Interviewer: How does a small protein grip a surface where greasy side chains lie among charged groups and backbone that needs hydrogen-bond partners? That is the problem posed by this site on estradiol 17-beta-dehydrogenase 2-like, from snakes.

The target sequence is: MAKPMDFCVFSVLVTGSNRGIGLGLVKRFLELRYPPEWVFATTLDLEGEENQELKELVCKYPNLVVLQLDVTKLESIQAALKEVQKCVGEGGLTILINNAGTWAFNDLQTENAKDMMRVYSVNVIGTLQMSQAFLPLLKKAARRSPCQGLSSSKAAIINISSNGGSIELVAYWDQNKIIGYRCAKAALNMLTKCQSLEYPANGIMSIAIHPGSVETAGNPN

The 64-residue starting minibinder is: MKYRKVEIEVVAENVNEDHFDLLVNIIMLILETKYEGKEFEIDIEAYEDENGFLDVSVKVYIKD

Predicted starting complex, target first:
């Protein structure tokens, strides 16, 4: 059960948020005691039937905006960026949550180049491209003065990753092999490390969070 | 004591000390989403890394 929060965030974007953890995060932001002025949720296809819950939330929460976004397509990212810029203006984007991800259920015998490229493209390349495209808006948000008695006005990139990609731990090996996913999440952890060394100069925190998942069949997010 | 059935570790790397409260809030949102309808307890530990950033380990104990 969550405590009341003094969590003050101007704007948040969550990729891969028409279902799963991403949708849950969107709902939790909307339900905060002090919700963000702007909450951006994303879906691959605005007309998809998997968006029923997002459609219902839009009717209830005027601060929710649903974007079409494929993190593997630069044109899709740029279109989403323009929509976000129209909304947030000089307020910027306070939190970017890179949650979009996928996997293939493969062990060392069944893993293949096609599945590895697909998994890497979404989990790693998509995260990089989103971070690059939204960096100017994150910088704008990072420059805002904090409100008295409220959370910091600094900005954050949050990459949803996995301890299954930890080279030290190789978590859950006995449960699921998922070779390409592990390789992609290891790369994502390294990408996040690189961001964490560079972006603090801009007031932007970059962290990887493994949500402590027991892996299930299908999409991990 | 009611025994905890599941221990789950949430890890956050490269945390700046100035952003610790933001991190904790985000972790709680994730846990509330993932374990909706379940009681859980957390134990937070932070260790400074070689570059002066914090590595944060959150142990989550789910009660069934």
């Amino acid at each position: 059960m969550a405590k009341p929060m003094d969590f003050c965030v101007f704007s948040v974007l969550v990729t891969g948020s028409n279902r799963g953890i991403g949708l849950g995060l969107v709902k939790r932001f909307l339900e905060l005691r002090y919700p963000p002025e702007w909450v951006f949720a994303t879906t691959l296809d605005l007309e998809g039937e998997e968006n029923q819950e997002l459609k219902e939330l839009v009717c209830k929460y005027p601060n929710l905006v649903v974007l079409q976004l494929d993190v593997t397509k630069l044109e899709s990212i740029q279109a989403a960026l323009k929509e976000v810029q129209k909304c947030v203006g000089e307020g910027g984007l306070t939190i970017l949550i890179n949650n979009a991800g996928t996997w293939a259920f493969n062990d060392l015998q069944t893993e293949n180049a096609k599945d590895m490229m697909r998994v890497y493209s979404v989990n790693v390349i998509g995260t990089l491209q989103m971070s690059q495209a939204f960096l100017p808006l994150l910088k704008k948000a990072a420059r805002r003065s904090p409100c008295q008695g409220l959370s910091s006005s600094k900005a954050a990139i949050i990459n949803i990753s996995s301890n299954g990609g930890s080279i030290e731990l190789v978590a859950y090996w006995d449960q699921n092999k998922i070779i390409g996913y592990r390789c992609a999440k290891a790369a994502l952890n390294m990408l996040t490390k690189c961001q964490s060394l560079e972006y603090p100069a801009n007031g932007i925190m970059s962290i990887a969070i493994h949500p402590g998942s027991v892996e299930t069949a299908g999409n991990p997010n | 004591m009611k025994y905890r059935k599941v221990e789950i570790e949430v890890v956050a790397e490269n945390v700046n000390e100035d952003h610790f409260d933001l991190l904790v809030n985000i972790i709680m949102l994730i846990l509330e989403t993932k374990y909706e309808g379940k009681e859980f307890e957390i134990d937070i530990e932070a260790y400074e890394d070689e570059n002066g950033f914090l590595d944060v380990s959150v142990k989550v104990y789910i009660k069934d």

Designer: Every structure and outcome here is a computed prediction, not a laboratory measurement. Initially, the binder's helix lays Leu22, Ile26, Leu29 and Ile30 across a hydrophobic target patch that includes Phe7, Phe29, Met205 and Ile209. Each step mutates the template, meaning the best binder so far.

Interviewer: Is L31P+K34A+Y35V+F53L predicted to bind more tightly than the starting template?

Designer: No, less tightly. Binder positions 34 and 35 lose their light touch on the target's Pro211 loop, position 53 leaves target Pro200, and the pose shifts. Pro31 may also distort the helix, but no mutation can be singled out.

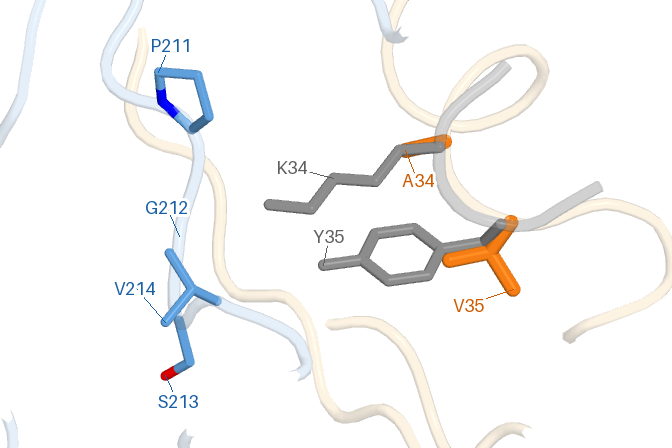
K34A and Y35V near target Pro211 to Val214, with old side chains gray, new ones orange and target residues blue. Throughout, dashed lines are the polar contacts of just the one model drawn; only those that persist from model to model count as bonds in the text.

Interviewer: Should N14K+N25D+E36K+F53N bind less or more avidly?

Designer: Less avidly, in the prediction. Binder residue 14 trades a hydrogen bond to target Lys193 for contact with Leu197. Asp25 loses target Met5, Lys36 forfeits the salt bridge to target Arg28, and Asn53 leaves target Pro200. Any of these could contribute.

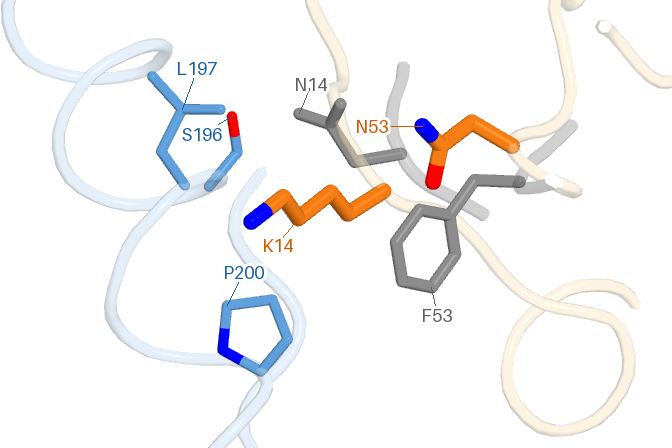
N14K and F53N near target Ser196, Leu197 and Pro200, with the old binder overlaid on the new pose.

Interviewer: Describe how L22R compares with the template.

Designer: It is predicted to bind more weakly. The helix's leucine rests against target Phe7 and Met205, whereas arginine hydrogen-bonds to the backbone of target Cys8 and Lys154. Those bonds apparently cannot replace the hydrophobic contact.

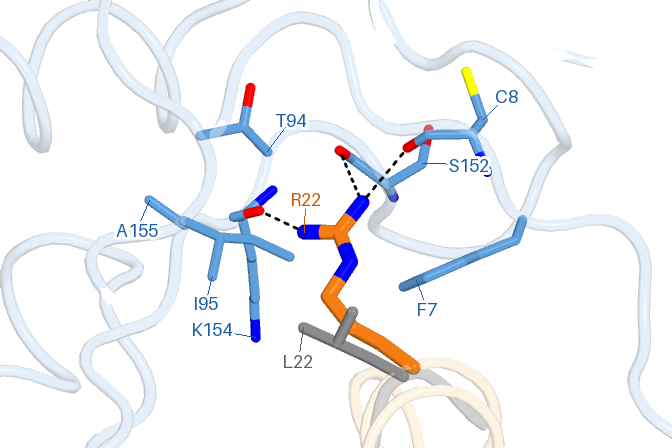
L22R among target Phe7, Cys8 and Lys154.

Interviewer: Does K34V tighten binding?

Designer: No, it is expected to bind about as tightly, so the template stays. Lysine only grazes the target's Pro211 loop, while valine settles against Ile21 and Pro211. Losses elsewhere, including binder Glu36's salt bridge, may offset that.

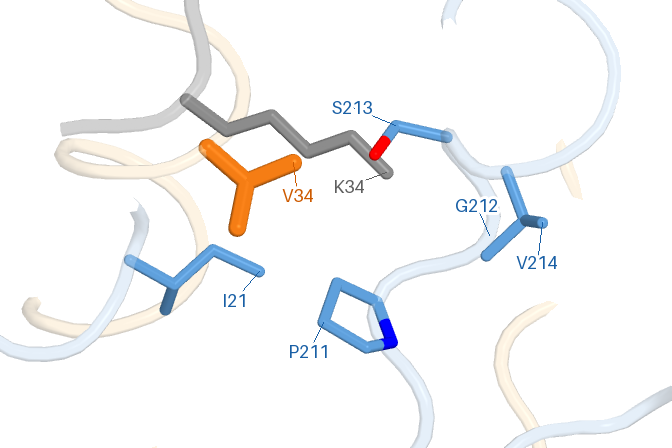
K34V beside target Ile21 and Pro211.

Interviewer: Is V11L less or more avid?

Designer: More avid, by prediction, and it becomes the template. Valine, on a binder strand, merely brushes target Ala208 to His210. Leucine nestles against target Asn189 and Ala208 and forms a backbone-to-backbone hydrogen bond with Ala208. Its longer reach probably helps seat the two strands together.

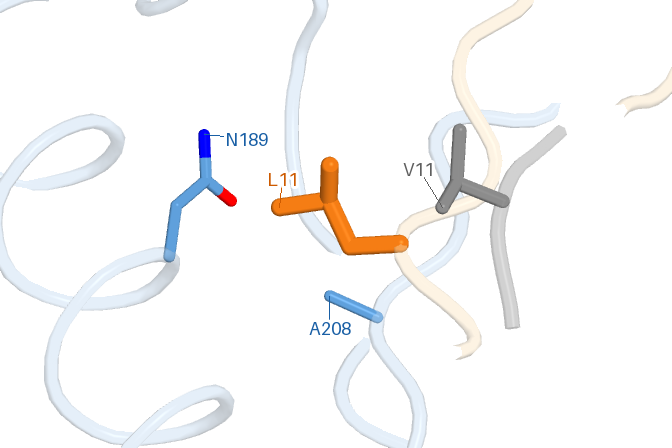
V11L beside target Asn189 and Ala208, with the old binder overlaid on the new pose.

Interviewer: How does I8V+E9S+L11E+E36N compare?

Designer: Predicted binding is weaker. Binder Val8 keeps target Pro211, Ser9 adds a hydrogen bond to target Asn163, and position 36 still skims target Arg28. Glu11, however, loses leucine's snug fit and backbone bond. Charge there is my suspect, though it is not tested alone.

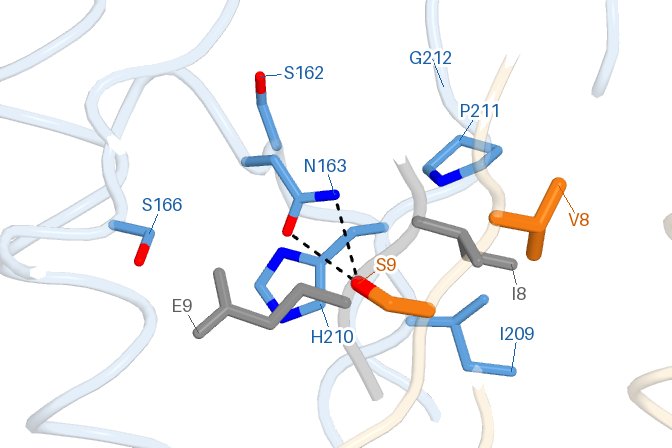
E9S and I8V near target Asn163, His210 and Pro211.

Interviewer: Does V15L bind more tightly?

Designer: No, less tightly in the model. Either side chain on this binder strand meets target Met205, but binder Val10 and Ile27 lose target Ile209, and Glu7 loses its backbone bond to target Asn163. The extra bulk may nudge the binder out of place.

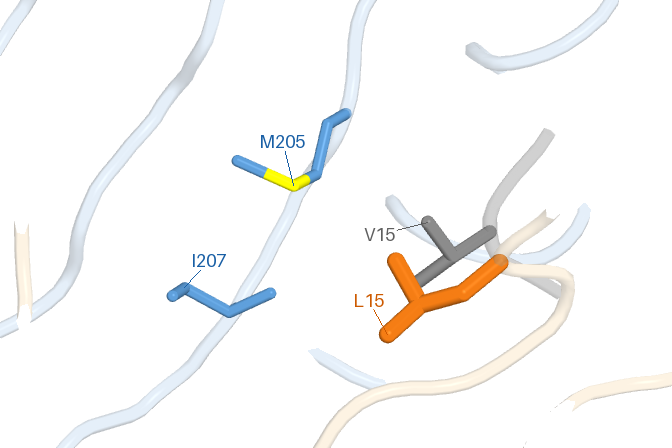
V15L beside target Met205 and Ile207.

Interviewer: Is E7I less or more avid?

Designer: Less avid, as computed. In this binder loop, glutamate's backbone hydrogen-bonds to target Asn163, which isoleucine scarcely reaches. Binder Val10, Ile27 and Tyr35 lose contacts too. A branched, greasy residue seems poorly suited to this polar spot.

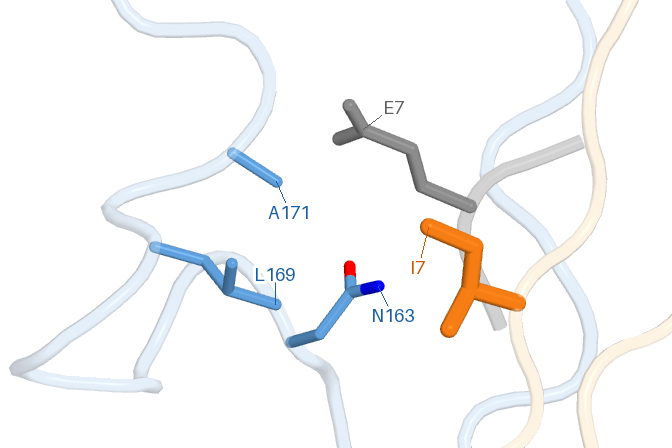
E7I near target Asn163, Leu169 and Ala171.

Interviewer: Describe the effect of E36D.

Designer: It is predicted to bind much as the template does, and is not kept. Glutamate in this binder loop now hardly meets target Arg28, while aspartate makes a salt bridge. Contacts with target Ile209 and Pro211 disappear, perhaps cancelling any benefit.

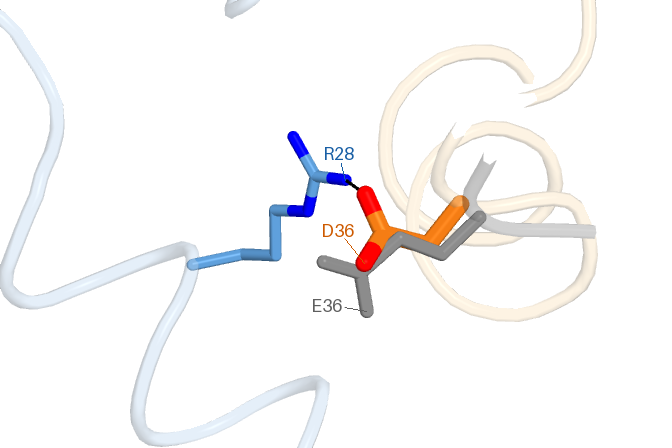
E36D beside target Arg28.

Interviewer: Does E7D bind more tightly?

Designer: Yes, the prediction is tighter, and it joins the template. Aspartate keeps glutamate's backbone bond to target Asn163 and adds side-chain hydrogen bonds to Asn163 and Ser213, including Ser213's backbone. The charge is unchanged, so the shorter side chain probably positions it better.

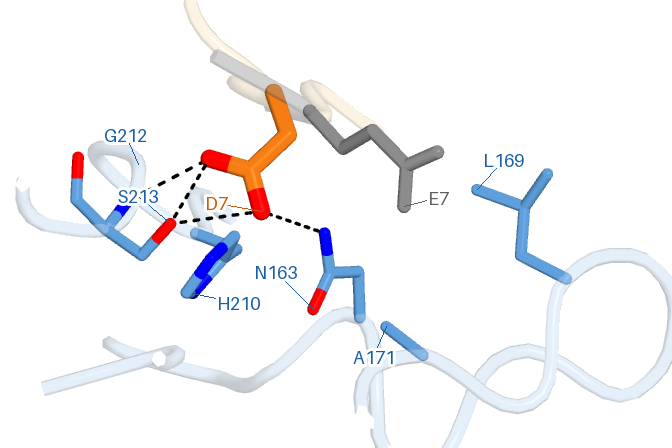
E7D among target Asn163, His210, Gly212 and Ser213.

Interviewer: Is N16P less or more avid?

Designer: More avid in the model, so it is carried forward. Asparagine has no lasting contact, whereas proline lies against target Pro200. Its ring supplies nonpolar surface and may stiffen the binder just before the helix.

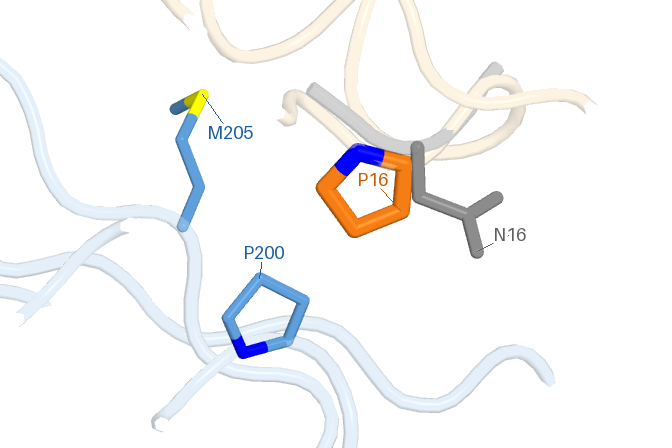
N16P near target Pro200 and Met205.

Interviewer: How does H19N compare?

Designer: Binding is predicted to weaken. Asparagine keeps this helix position's hydrogen bonds to the backbone of target Ala155 and Gly203, but no longer sits snugly against Gly203. Binder Asn14 also loses its bond to target Ser196. Histidine's ring seems to matter for fit as well as bonding.

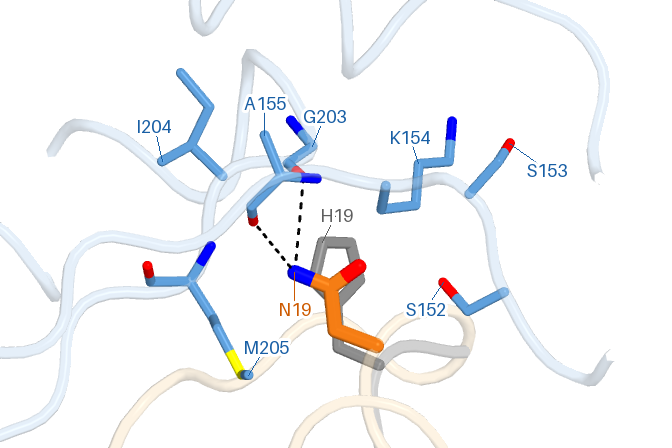
H19N among target Lys154, Ala155, Gly203 and Met205.

Interviewer: Does I8V+L23F+K34V+E41L bind more tightly?

Designer: Yes, by prediction, and all four enter the template. Binder Val8 keeps target Pro211, and Phe23 covers target Met205 and Ile207 as leucine did. Position 34 swaps target Ile21 and a bond to Gly212's backbone for Pro211, while position 41 stays off the interface. The aromatic ring might fill space better, but the credit cannot be divided, and K34V alone made little difference on an earlier template.

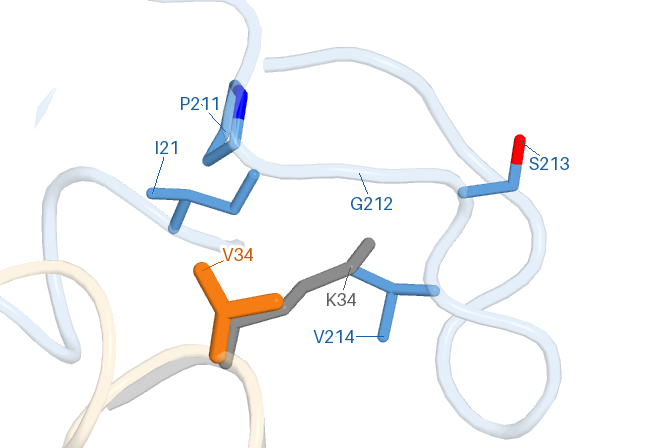
K34V near target Ile21, Pro211 and Gly212.

Interviewer: Is D7M+L11E+N14G+E36I less or more avid?

Designer: Far less avid, as modelled. Binder Met7 abandons aspartate's hydrogen bonds to target Asn163, Tyr172, His210 and Ser213. Glu11 again loses the backbone bond to target Ala208, Gly14 loses the bond to target Ser196, and Ile36 drifts from target Arg28. Several anchors vanish together, so their individual costs are unknown.

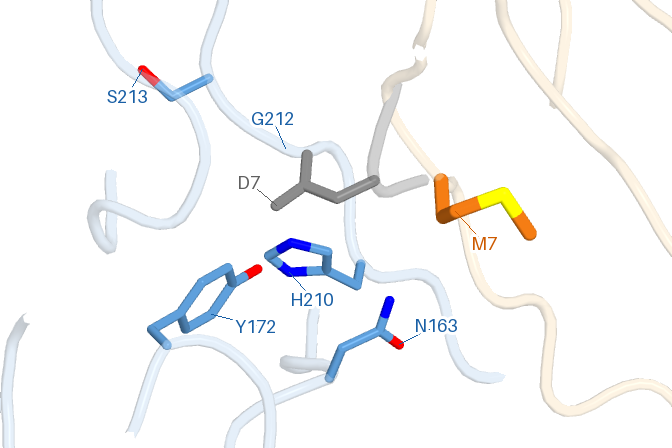
D7M near target Asn163, Tyr172, His210 and Ser213.

Interviewer: Describe how H19P fares.

Designer: It is predicted to bind far more weakly. Proline touches target Ser152 and Lys154 but gives up histidine's hold on Gly203 and Met205, and binder Pro16 leaves target Pro200. Proline cannot donate a hydrogen bond, and may also reshape the start of the helix.

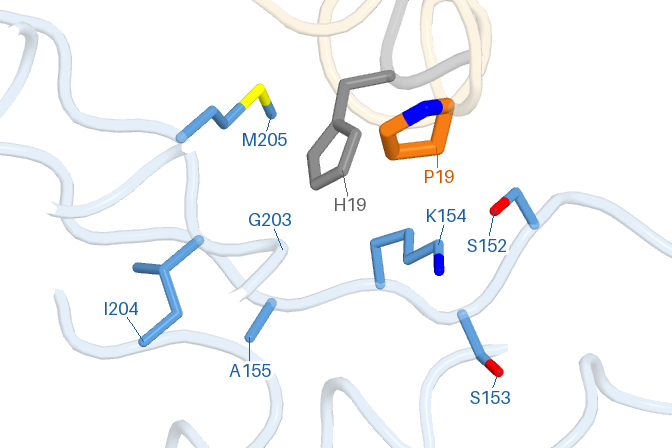
H19P near target Ser152, Lys154, Gly203 and Met205.

Interviewer: Does E9L+A12I+E13K+N25S bind more tightly?

Designer: No, far less tightly in the prediction. Binder Ile12 gains contacts around target Asn189 and Lys193, but Leu9 loses target Asn163 and Ser25 loses target Met5. Lys13 breaks glutamate's salt bridge to target Lys193, and binder Asp7 loses its backbone bonds. Charge repulsion or crowding could contribute, though neither is isolated.

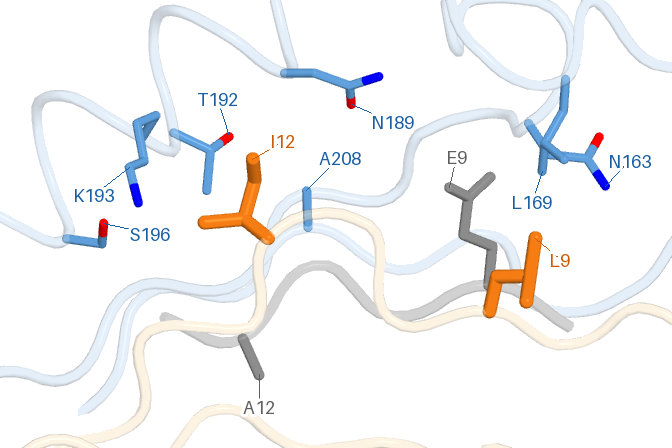
E9L and A12I near target Asn163, Asn189, Lys193 and Ala208.

Interviewer: Which design is best overall?

Designer: The one carrying E7D+I8V+V11L+N16P+L23F+K34V+E41L. It is predicted to bind far better than the start, with a confidently modelled interface.

Its sequence is: MKYRKVDVEVLAENVPEDHFDLFVNIIMLILETVYEGKEFLIDIEAYEDENGFLDVSVKVYIKD

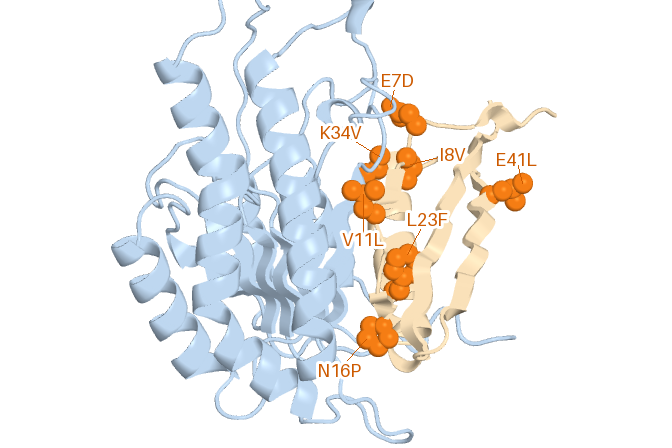
The final complex, with the target pale blue, the binder pale orange and side chains that differ from the start as orange spheres.

Interviewer: What does this target want from a binder?

Designer: The predictions favor a paired strand beside a hydrophobic helix face. On the strand, binder Glu9 and Leu11 make backbone bonds to target His210 and Ala208, with leucine preferred over valine at 11. Just before it, position 7 wants a short acid to reach the polar groups around target Asn163 and Ser213.

Further along, compact Val15 suits target Met205, Pro16 suits target Pro200, and His19 offers both a ring and a hydrogen bond at target Gly203. In the helix, binder Leu22, Phe23, Ile26, Leu29 and Ile30 cover the greasy patch, although only position 22 is tested alone. Binder Glu13 pairs with target Lys193, another contact that looks worth preserving.

The predictions argue against isoleucine at binder position 7, leucine at 15, asparagine or especially proline at 19, and arginine at 22. Acid at 11 and lysine at 13 are also suspect, on evidence from combined mutations only. A new salt bridge or hydrogen bond is no guarantee of a predicted gain when hydrophobic contacts are lost with it.